Designing an antibody Fv against a maize pentatricopeptide repeat protein

A cysteine on a helix, with acidic residues nearby, is the most distinctive feature of this site on a pentatricopeptide repeat-containing protein from Zea mays. The sequence shown may be just one domain of the protein. All structures and effects on binding here are computed judgments of a predicted interface, not measurements.

Target: MLENGCTPNLVTYNIMIALQVKARNYCKIVKLYKGMQVAGFHPDKITYIIVMEVLGHCGHQDEAEAVFIEMRCDWDPDELVYGLLVDLWGKAVDVYKALG

Starting Fv: VH: QVQLVESGGGSVQPGRSLRLSCEASGFKFSRNVMHWVRQPPGKGLEWVSSIMPFSGRTAYADSVKGRFTISRDNARNSLYLQMNSLRLEDTAFYYCAKDEVSDEGVLLPFAYWGQGTLVTVSS VL: QSVLTQPPSASGTPGQRVTISCSGSSSNIGRNNVYWYQQLPGTAPKLLIYRNDKRPSGVPDRFSGSRSGTSASLAISGLRSEDEADYYCAAKDGSGFGSYVFGTGTKVTVL

Backbone model:
């Protein structure tokens, strides 16, 4: 994967997460979520919501709540949280429709 | 009841290492952001490091970057701070602290604190 | 590194109102919420105010906070001898996880 000193960047991690969402490979989504942060890249708001929803859908509620807490550390929840959740929910539905 | 108990403090010479521990009980450790905050005797509070509950992402104050390592063991409800290359200015009480989540889902940073453990760096 | 500046001391008689300022910058208080901590002598800090002006359960309503621009303020009304303590403001500096800054601290004395 990494040759000649090239490393994955944030765009690469986001693309890989999106691909695993389409493939419904939840274990790899968790690995990518953790791996991107170890590599020094931080999830954007959409990535947090996607990972949280996938974990919740798979019955991993404790982990989904932990990801929610991690998202709240990056953002002030009162300013944008509700509006972003509604907006990201609509985008997640569009992604799942595109899979069909 | 939330309890945070620090240990591992002591007196060491400059350049040496110490490892601090914080044993947690009374809450779901694996869902909580944990922190280290220090206070030199008679002086103010200084944030040292933080660690995420799930991803393992860490953050450090510039004054300790490259010398200190925060880690956690969720199975043992334990938080650690490995302090290498200790300096005179690292002398302080070291507190572990946890966030809380309000009934409205709001994150309250440094909501609960342990009692602190004293680290003295002197020649 | 950014520092939140507080007066080193403040004092009042029982029943009076004491106000503690906390001065920061656009990278911290100007964009992030402010928190306040009370440290009684010989004890660990305790959260007093979160999100600028809200009190956790168990904190008396005589403690109030505010934030405006790059500054914040803690007010203690009806001052009591038990309020004699050090008070620290705190905020994130920048965005994202970590990079917390605490204020320089204010010692409140009850005369």
């Amino acid at each position: 994967m990494l040759e000649n000193g090239c490393t994955p960047n944030l765009v690469t991690y986001n693309i890989m997460i999106a691909l695993q969402v389409k493939a419904r490979n939840y274990c790899k989504i968790v690995k990518l979520y953790k791996g991107m942060q170890v590599a020094g890249f931080h999830p954007d708001k959409i990535t947090y919501i996607i990972v949280m929803e996938v974990l919740g859908h798979c019955g991993h509620q404790d982990e989904a709540e932990a990801v929610f807490i991690e998202m709240r550390c990056d953002w002030d929840p009162d300013e944008l949280v509700y509006g972003l959740l509604v907006d990201l929910w609509g985008k997640a539905v569009d992604v799942y429709k595109a899979l069909g | 009841q939330v309890q945070l108990v620090e240990s591992g403090g002591g007196s060491v010479q400059p350049g040496r290492s110490l490892r601090l521990s914080c044993e947690a009980s009374g809450f779901k450790f694996s869902r909580n952001v944990m922190h280290w905050v220090r206070q030199p005797p008679g002086k103010g509070l200084e944030w040292v490091s933080s660690i995420m509950p799930f991803s393992g992402r860490t953050a450090y104050a510039d004054s300790v970057k490259g010398r200190f390592t925060i880690s956690r063991d969720n199975a043992r409800n334990s938080l650690y701070l490995q302090m290498n290359s200790l300096r005179l200015e690292d002398t302080a009480f070291y507190y572990c602290a946890k966030d809380e989540v309000s009934d409205e889902g709001v994150l309250l940073p440094f909501a609960y604190w342990g009692q602190g453990t004293l680290v003295t760096v002197s020649s | 590194q950014s520092v939140l500046t507080q007066p080193p001391s403040a004092s009042g008689t029982p029943g009076q109102r004491v106000t503690i300022s906390c001065s920061g910058s656009s990278s911290n208080i100007g964009r992030n919420n402010v928190y306040w901590y009370q440290q009684l002598p010989g004890t660990a800090p305790k959260l007093l105010i979160y999100r600028n002006d809200k009190r956790p359960s168990g904190v008396p309503d005589r403690f109030s906070g505010s934030r405006s621009g790059t500054s914040a303020s803690l007010a203690i009304s009806g001052l009591r001898s038990e309020d004699e303590a050090d008070y620290y403001c705190a905020a994130k500096d920048g965005s994202g996880f970590g990079s917390y800054v605490f204020g320089t601290g204010t010692k409140v004395t009850v005369l």

Numbering is sequential along each chain. Binder residues are marked VH or VL, and unmarked residues belong to the target. The cysteine is Cys73, and both antibody chains reach it. Each candidate is compared with the working design, the best so far, which is initially the starting Fv.

VH R31F, in CDR-H1, is predicted to be tolerated. VH Arg31 forms salt bridges with Asp62 and Glu65, whereas phenylalanine only rests against them and extends to Ile69. Added nonpolar contact, together with new hydrogen bonds from VL, may offset the lost charge pairing. The working design keeps arginine.

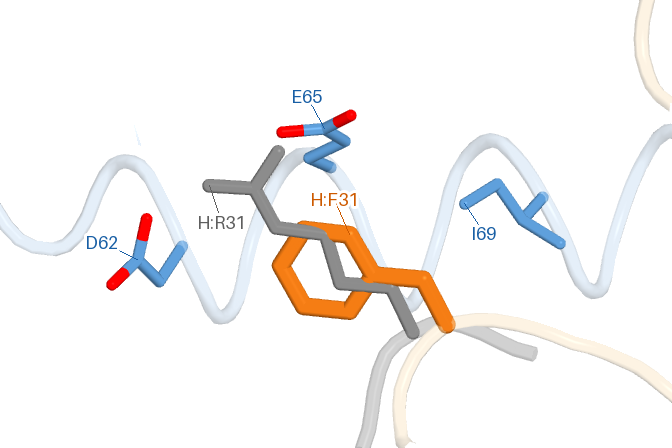
VH R31F beside Asp62, Glu65 and Ile69, with the old side chain gray, the new one orange and target residues blue. Here and below, any dashes link polar atoms that lie close in one sampled model; some don't hold up in repeat predictions, and the text doesn't count them.

VH F54E, in CDR-H2, is predicted to bind far worse. VH Phe54 nestles among Val30, Tyr33, Lys34, Glu63, Ala66 and Val67, and its backbone hydrogen-bonds to Glu70. With glutamate, no reliable bound arrangement emerges. Burying a negative charge in a largely nonpolar pocket, close to Glu63 and Glu70, is probably costly, and the swap is dropped.

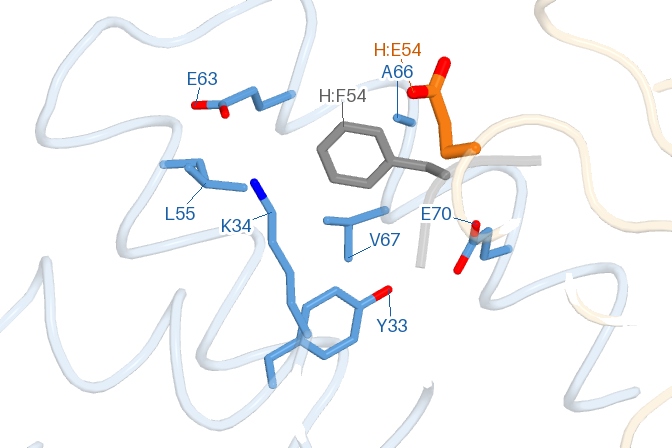
VH F54E with Tyr33, Lys34, Leu55, Glu63, Ala66, Val67 and Glu70.

The calculation is indifferent to VL G96A in CDR-L3. Glycine only grazes Cys73 and Asp74, and alanine makes no lasting contact. The neighboring VL Phe97 loses its backbone hydrogen bond to Asp74, apparently at little cost. Glycine stays.

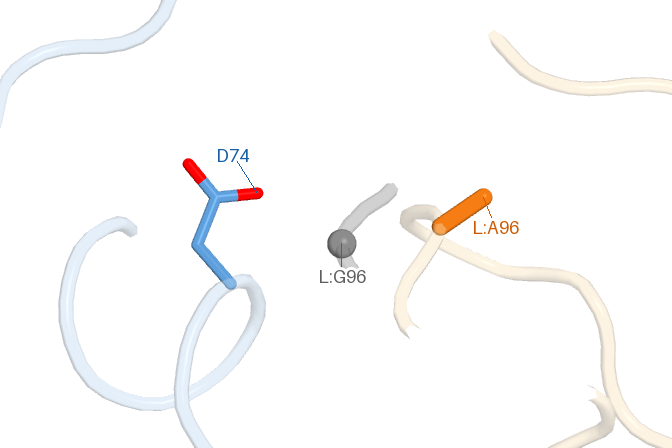
VL G96A near Asp74.

VL F97P, one position along, is predicted to be advantageous. Phenylalanine lies against Cys73 and makes the backbone bond to Asp74; proline gives up both and meets His42 in a target loop. The contacts alone do not explain the gain, though proline restricts the backbone and may steady this glycine-rich stretch of CDR-L3. This candidate becomes the working design.

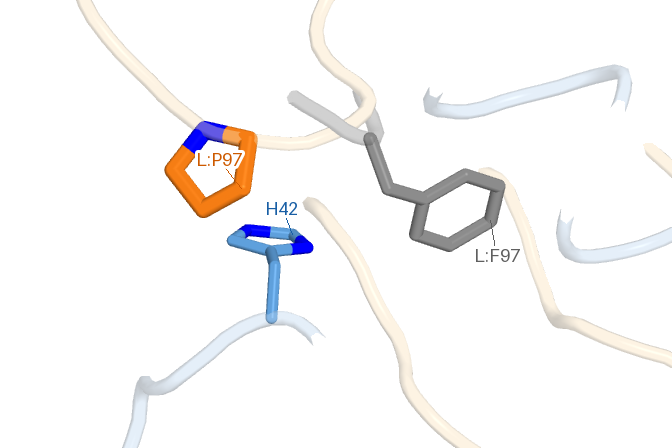
VL F97P near His42, with the old binder laid onto the new pose.

VH G105K, in CDR-H3, leaves predicted binding about the same. Lysine retains glycine's backbone hydrogen bond to Arg72 and adds a salt bridge to Glu65 and contact with Phe68, while VH Arg57 loses a hydrogen bond to Gln37. Salt bridges near solvent often earn little, since both charges must shed water to pair. The swap is not kept.

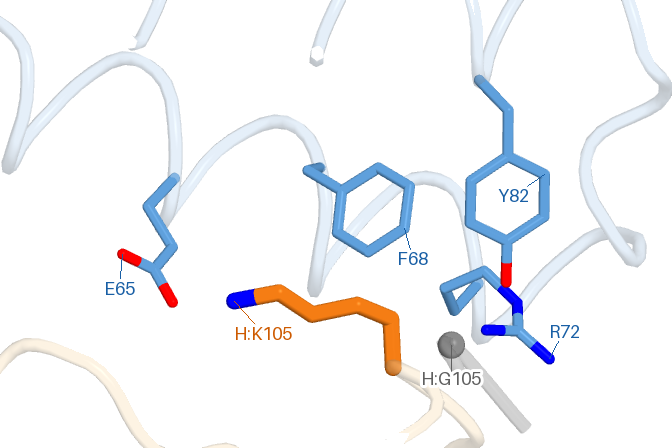
VH G105K with Glu65, Phe68, Arg72 and Tyr82.

VH F54W is disfavored by the calculation. Like phenylalanine, tryptophan fills the pocket and touches Leu55, and it adds contact with Val51 and a hydrogen bond to Glu63. However, it leaves Val30 and Lys34, and both VH Ser55 and VH Arg57 lose their hydrogen bonds to Gln37. The larger ring seems to unsettle the rest of CDR-H2, so phenylalanine remains.

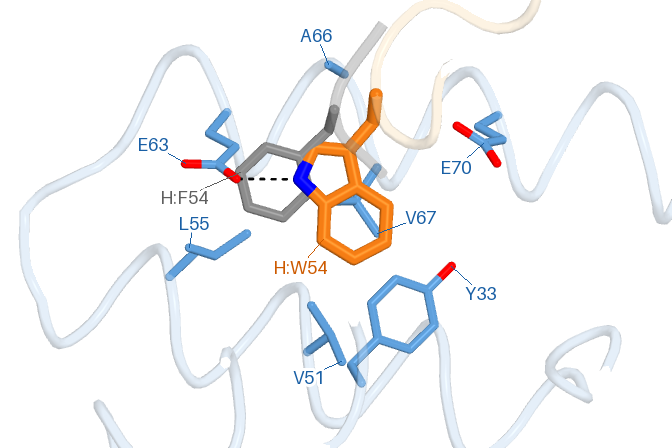
VH F54W with Tyr33, Val51, Leu55, Glu63, Ala66, Val67 and Glu70.

With VL K92H in CDR-L3, the Fv is predicted to bind worse. Both side chains hydrogen-bond to the backbone of Cys73, and histidine also presses against that residue, so no lost contact accounts for the result. Lysine's positive charge may suit the surroundings of Asp74 and Asp76 better than a mostly neutral ring. Lysine is retained.

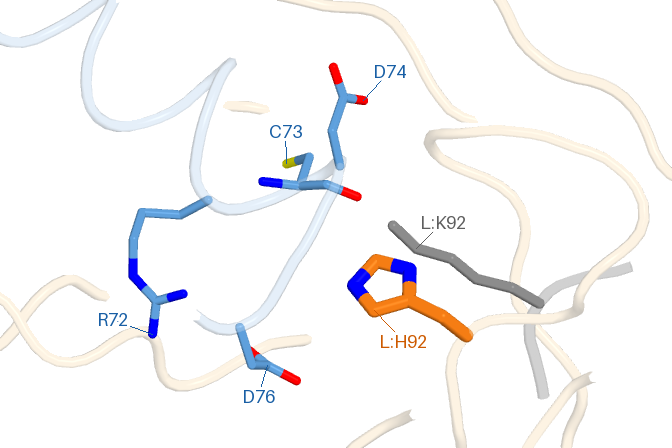
VL K92H with Arg72, Cys73, Asp74 and Asp76.

VH G105N is predicted to be tolerated, without improving on the working design. The backbone bond to Arg72 persists and asparagine reaches Phe68 and Tyr82, while VH Arg57 slips off His42. Glycine, lysine and asparagine fare alike, which suggests that the backbone does the useful work here. Glycine is left in place.

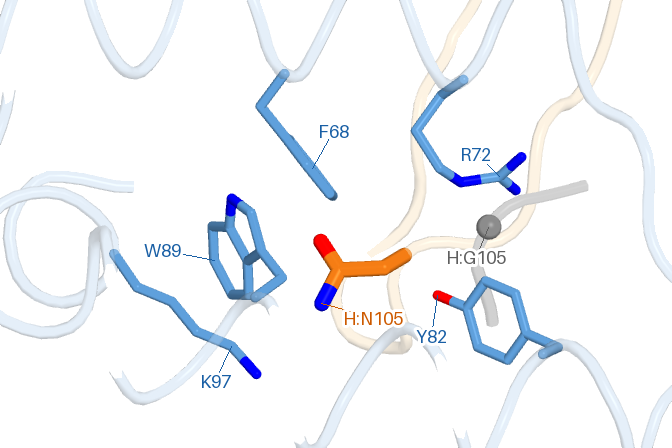
VH G105N with Phe68, Arg72, Tyr82, Trp89 and Lys97.

Together, VH V101F and VH D103P in CDR-H3 are favored by the calculation. Valine touches only Ile69, while phenylalanine spans Ile69 and Arg72. Neither aspartate nor proline at VH position 103 holds a steady contact, but the swap removes a negative charge near an acidic surface and may stiffen the loop. Elsewhere, VH Arg31 reaches Ile69, VH Val106 meets Glu79 and VL Arg51 bonds to the Asp76 backbone, although some packing on Cys73 and Val30 is lost. Neither swap can be credited alone, and both enter the working design.

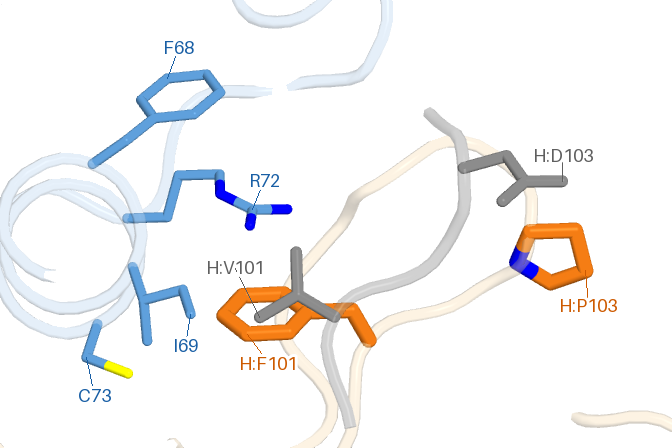
VH V101F and VH D103P with Phe68, Ile69, Arg72 and Cys73.

Pairing VH F101Y with VL P97N is predicted to be damaging. Tyrosine covers Ile69 and Arg72 as phenylalanine does, but asparagine lacks proline's contact with His42. VH Leu107 also leaves Cys73 and Asp76, and a new salt bridge from VH Lys28 to Asp62 does not make up the difference. Losing the proline is a plausible cause, though the added hydroxyl could contribute. Neither swap is kept.

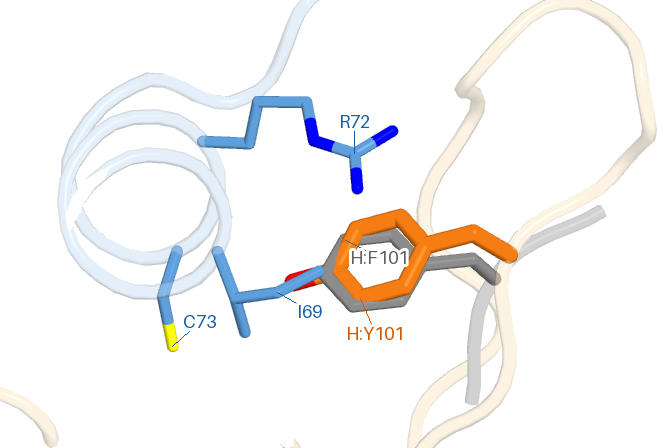
VH F101Y with Ile69, Arg72 and Cys73.

A candidate carrying VL R51Y in CDR-L2 and VL Y100L in CDR-L3 is predicted to bind much worse. VL Arg51 forms a salt bridge with Asp76, hydrogen-bonds to its backbone and lies against Asp78; tyrosine holds none of these contacts. Removing a positive charge from beside this acidic loop is the apparent explanation. VL position 100 has no steady target contact before or after, but that swap could disturb how the CDRs support one another. Both are discarded.

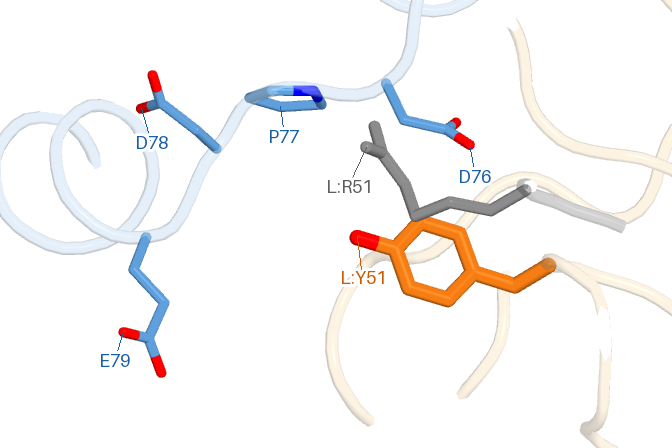
VL R51Y with Asp76, Pro77, Asp78 and Glu79.

The calculation strongly disfavors VH S55N in CDR-H2. Serine hydrogen-bonds to both Gln37 and Glu70. Asparagine keeps the bonds to Glu70 and still touches Tyr33 and Gln37, but its hydrogen bond to Gln37 is missing, as is the one from VH Arg57. A short hydroxyl side chain seems to fit this polar network in a way the longer amide cannot, and serine stays.

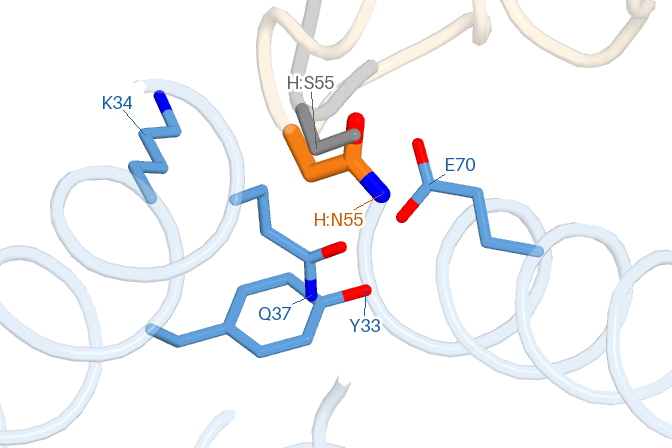
VH S55N with Tyr33, Lys34, Gln37 and Glu70.

VH F54L combined with VH V106T, in CDR-H3, is predicted to be highly damaging. Leucine keeps most of the pocket contacts but falls short of Val67, and threonine loses valine's packing against Asp78 and Glu79. The bond from VL Arg51 to the Asp76 backbone also disappears. An underfilled pocket and a loosened CDR-H3 could each contribute, and the pair is rejected.

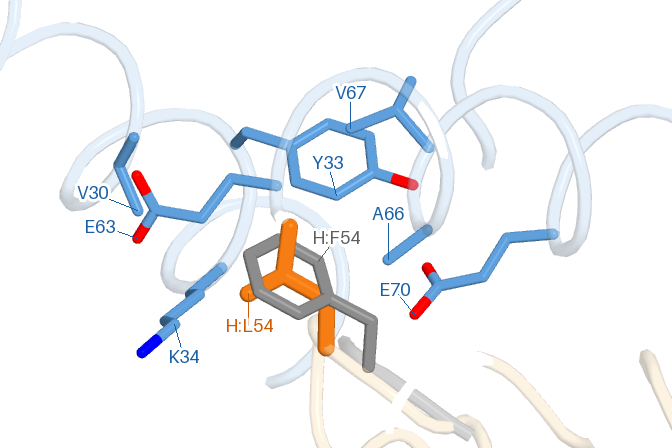
VH F54L with Val30, Tyr33, Lys34, Glu63, Ala66, Val67 and Glu70.

For VH F54P, predicted binding is far worse. In place of phenylalanine's pocket contacts and backbone bond to Glu70, the calculation finds no dependable pose. Proline is probably too short for the pocket, has no backbone NH to donate and may distort the loop next to VH Pro53. The working design is unchanged.

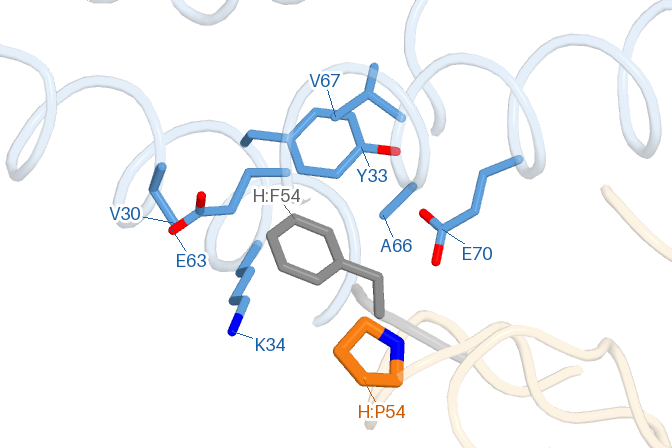
VH F54P, laid onto the earlier design's pose, with Val30, Tyr33, Lys34, Glu63, Ala66, Val67 and Glu70.

VH V33R in CDR-H1 and VL Y35H in CDR-L1 are jointly predicted to be tolerated. Arginine sits against Cys73 as valine does, while histidine trades tyrosine's hydrogen bond to Asp76 for a glancing touch. Other contacts with Asp76 and Glu79 fade as packing on Cys73 and Val30 returns. Gains and losses may cancel, and the pair is not adopted.

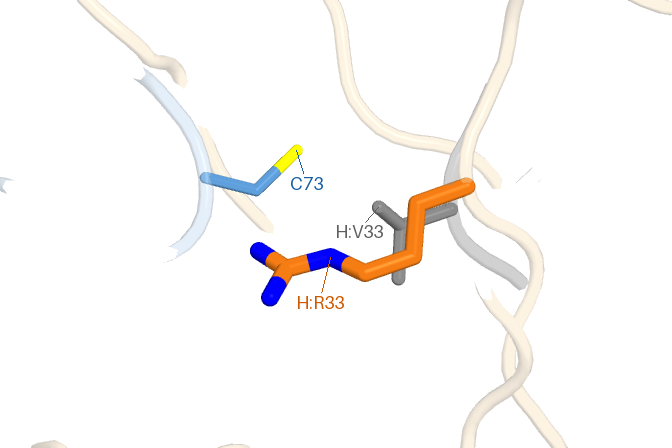
VH V33R beside Cys73.

VH R31Y with VH F101I is heavily disfavored by the calculation. Tyrosine keeps contact with Ile69 but replaces the salt bridges to Asp62 and Glu65 with a hydrogen bond to Asp62. Isoleucine leaves Ile69 and only brushes Arg72. Because phenylalanine at VH position 31 is tolerated in the starting design, losing the ring at VH position 101 may matter more, though this candidate cannot separate the two. Both swaps are dropped.

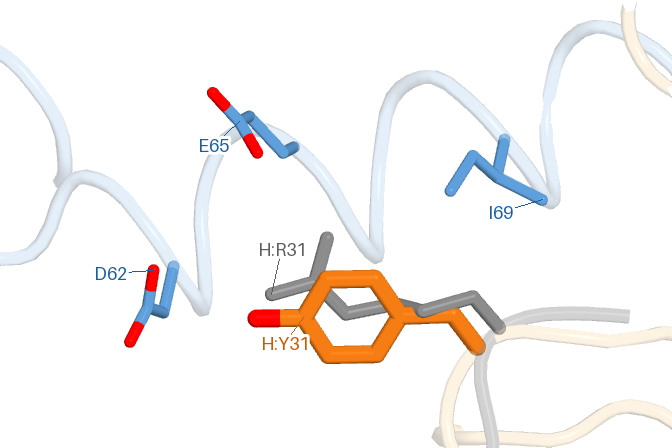
VH R31Y with Asp62, Glu65 and Ile69.

The best design overall carries VL F97P, VH V101F and VH D103P. It is predicted to bind far better than the starting Fv, with moderate confidence in the modelled interface.

Final Fv: VH: QVQLVESGGGSVQPGRSLRLSCEASGFKFSRNVMHWVRQPPGKGLEWVSSIMPFSGRTAYADSVKGRFTISRDNARNSLYLQMNSLRLEDTAFYYCAKDEFSPEGVLLPFAYWGQGTLVTVSS VL: QSVLTQPPSASGTPGQRVTISCSGSSSNIGRNNVYWYQQLPGTAPKLLIYRNDKRPSGVPDRFSGSRSGTSASLAISGLRSEDEADYYCAAKDGSGPGSYVFGTGTKVTVL

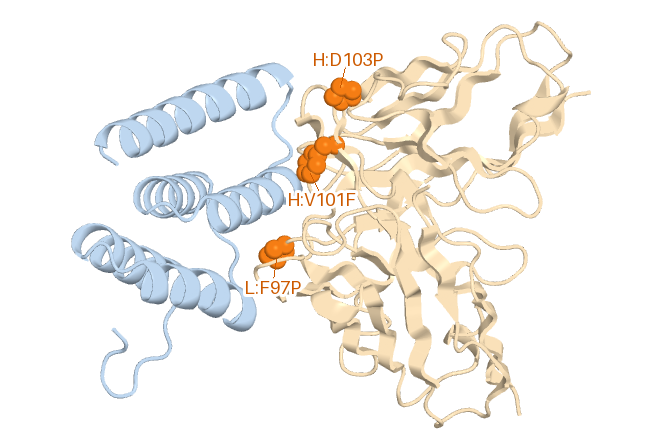
The whole final complex, with the target pale blue, the binder pale orange and side chains that differ from the start as orange spheres.

For this target, the predictions favor phenylalanine at VH position 54, filling the pocket lined by Tyr33, Ala66 and Val67, and a small serine at VH position 55 linking Gln37 and Glu70. Around Cys73 and the acidic residues that follow it, they favor lysine at VL position 92 and, on evidence from a paired swap, arginine at VL position 51. They also favor proline at VL position 97 beside His42, and phenylalanine at VH position 101 over Ile69 and Arg72, together with proline at VH position 103. VH position 105 accepts different side chains while its backbone holds Arg72. The calculations argue against a negative charge, proline or a larger ring in the pocket, against a longer amide in place of the serine, and against removing positive charge near Asp76.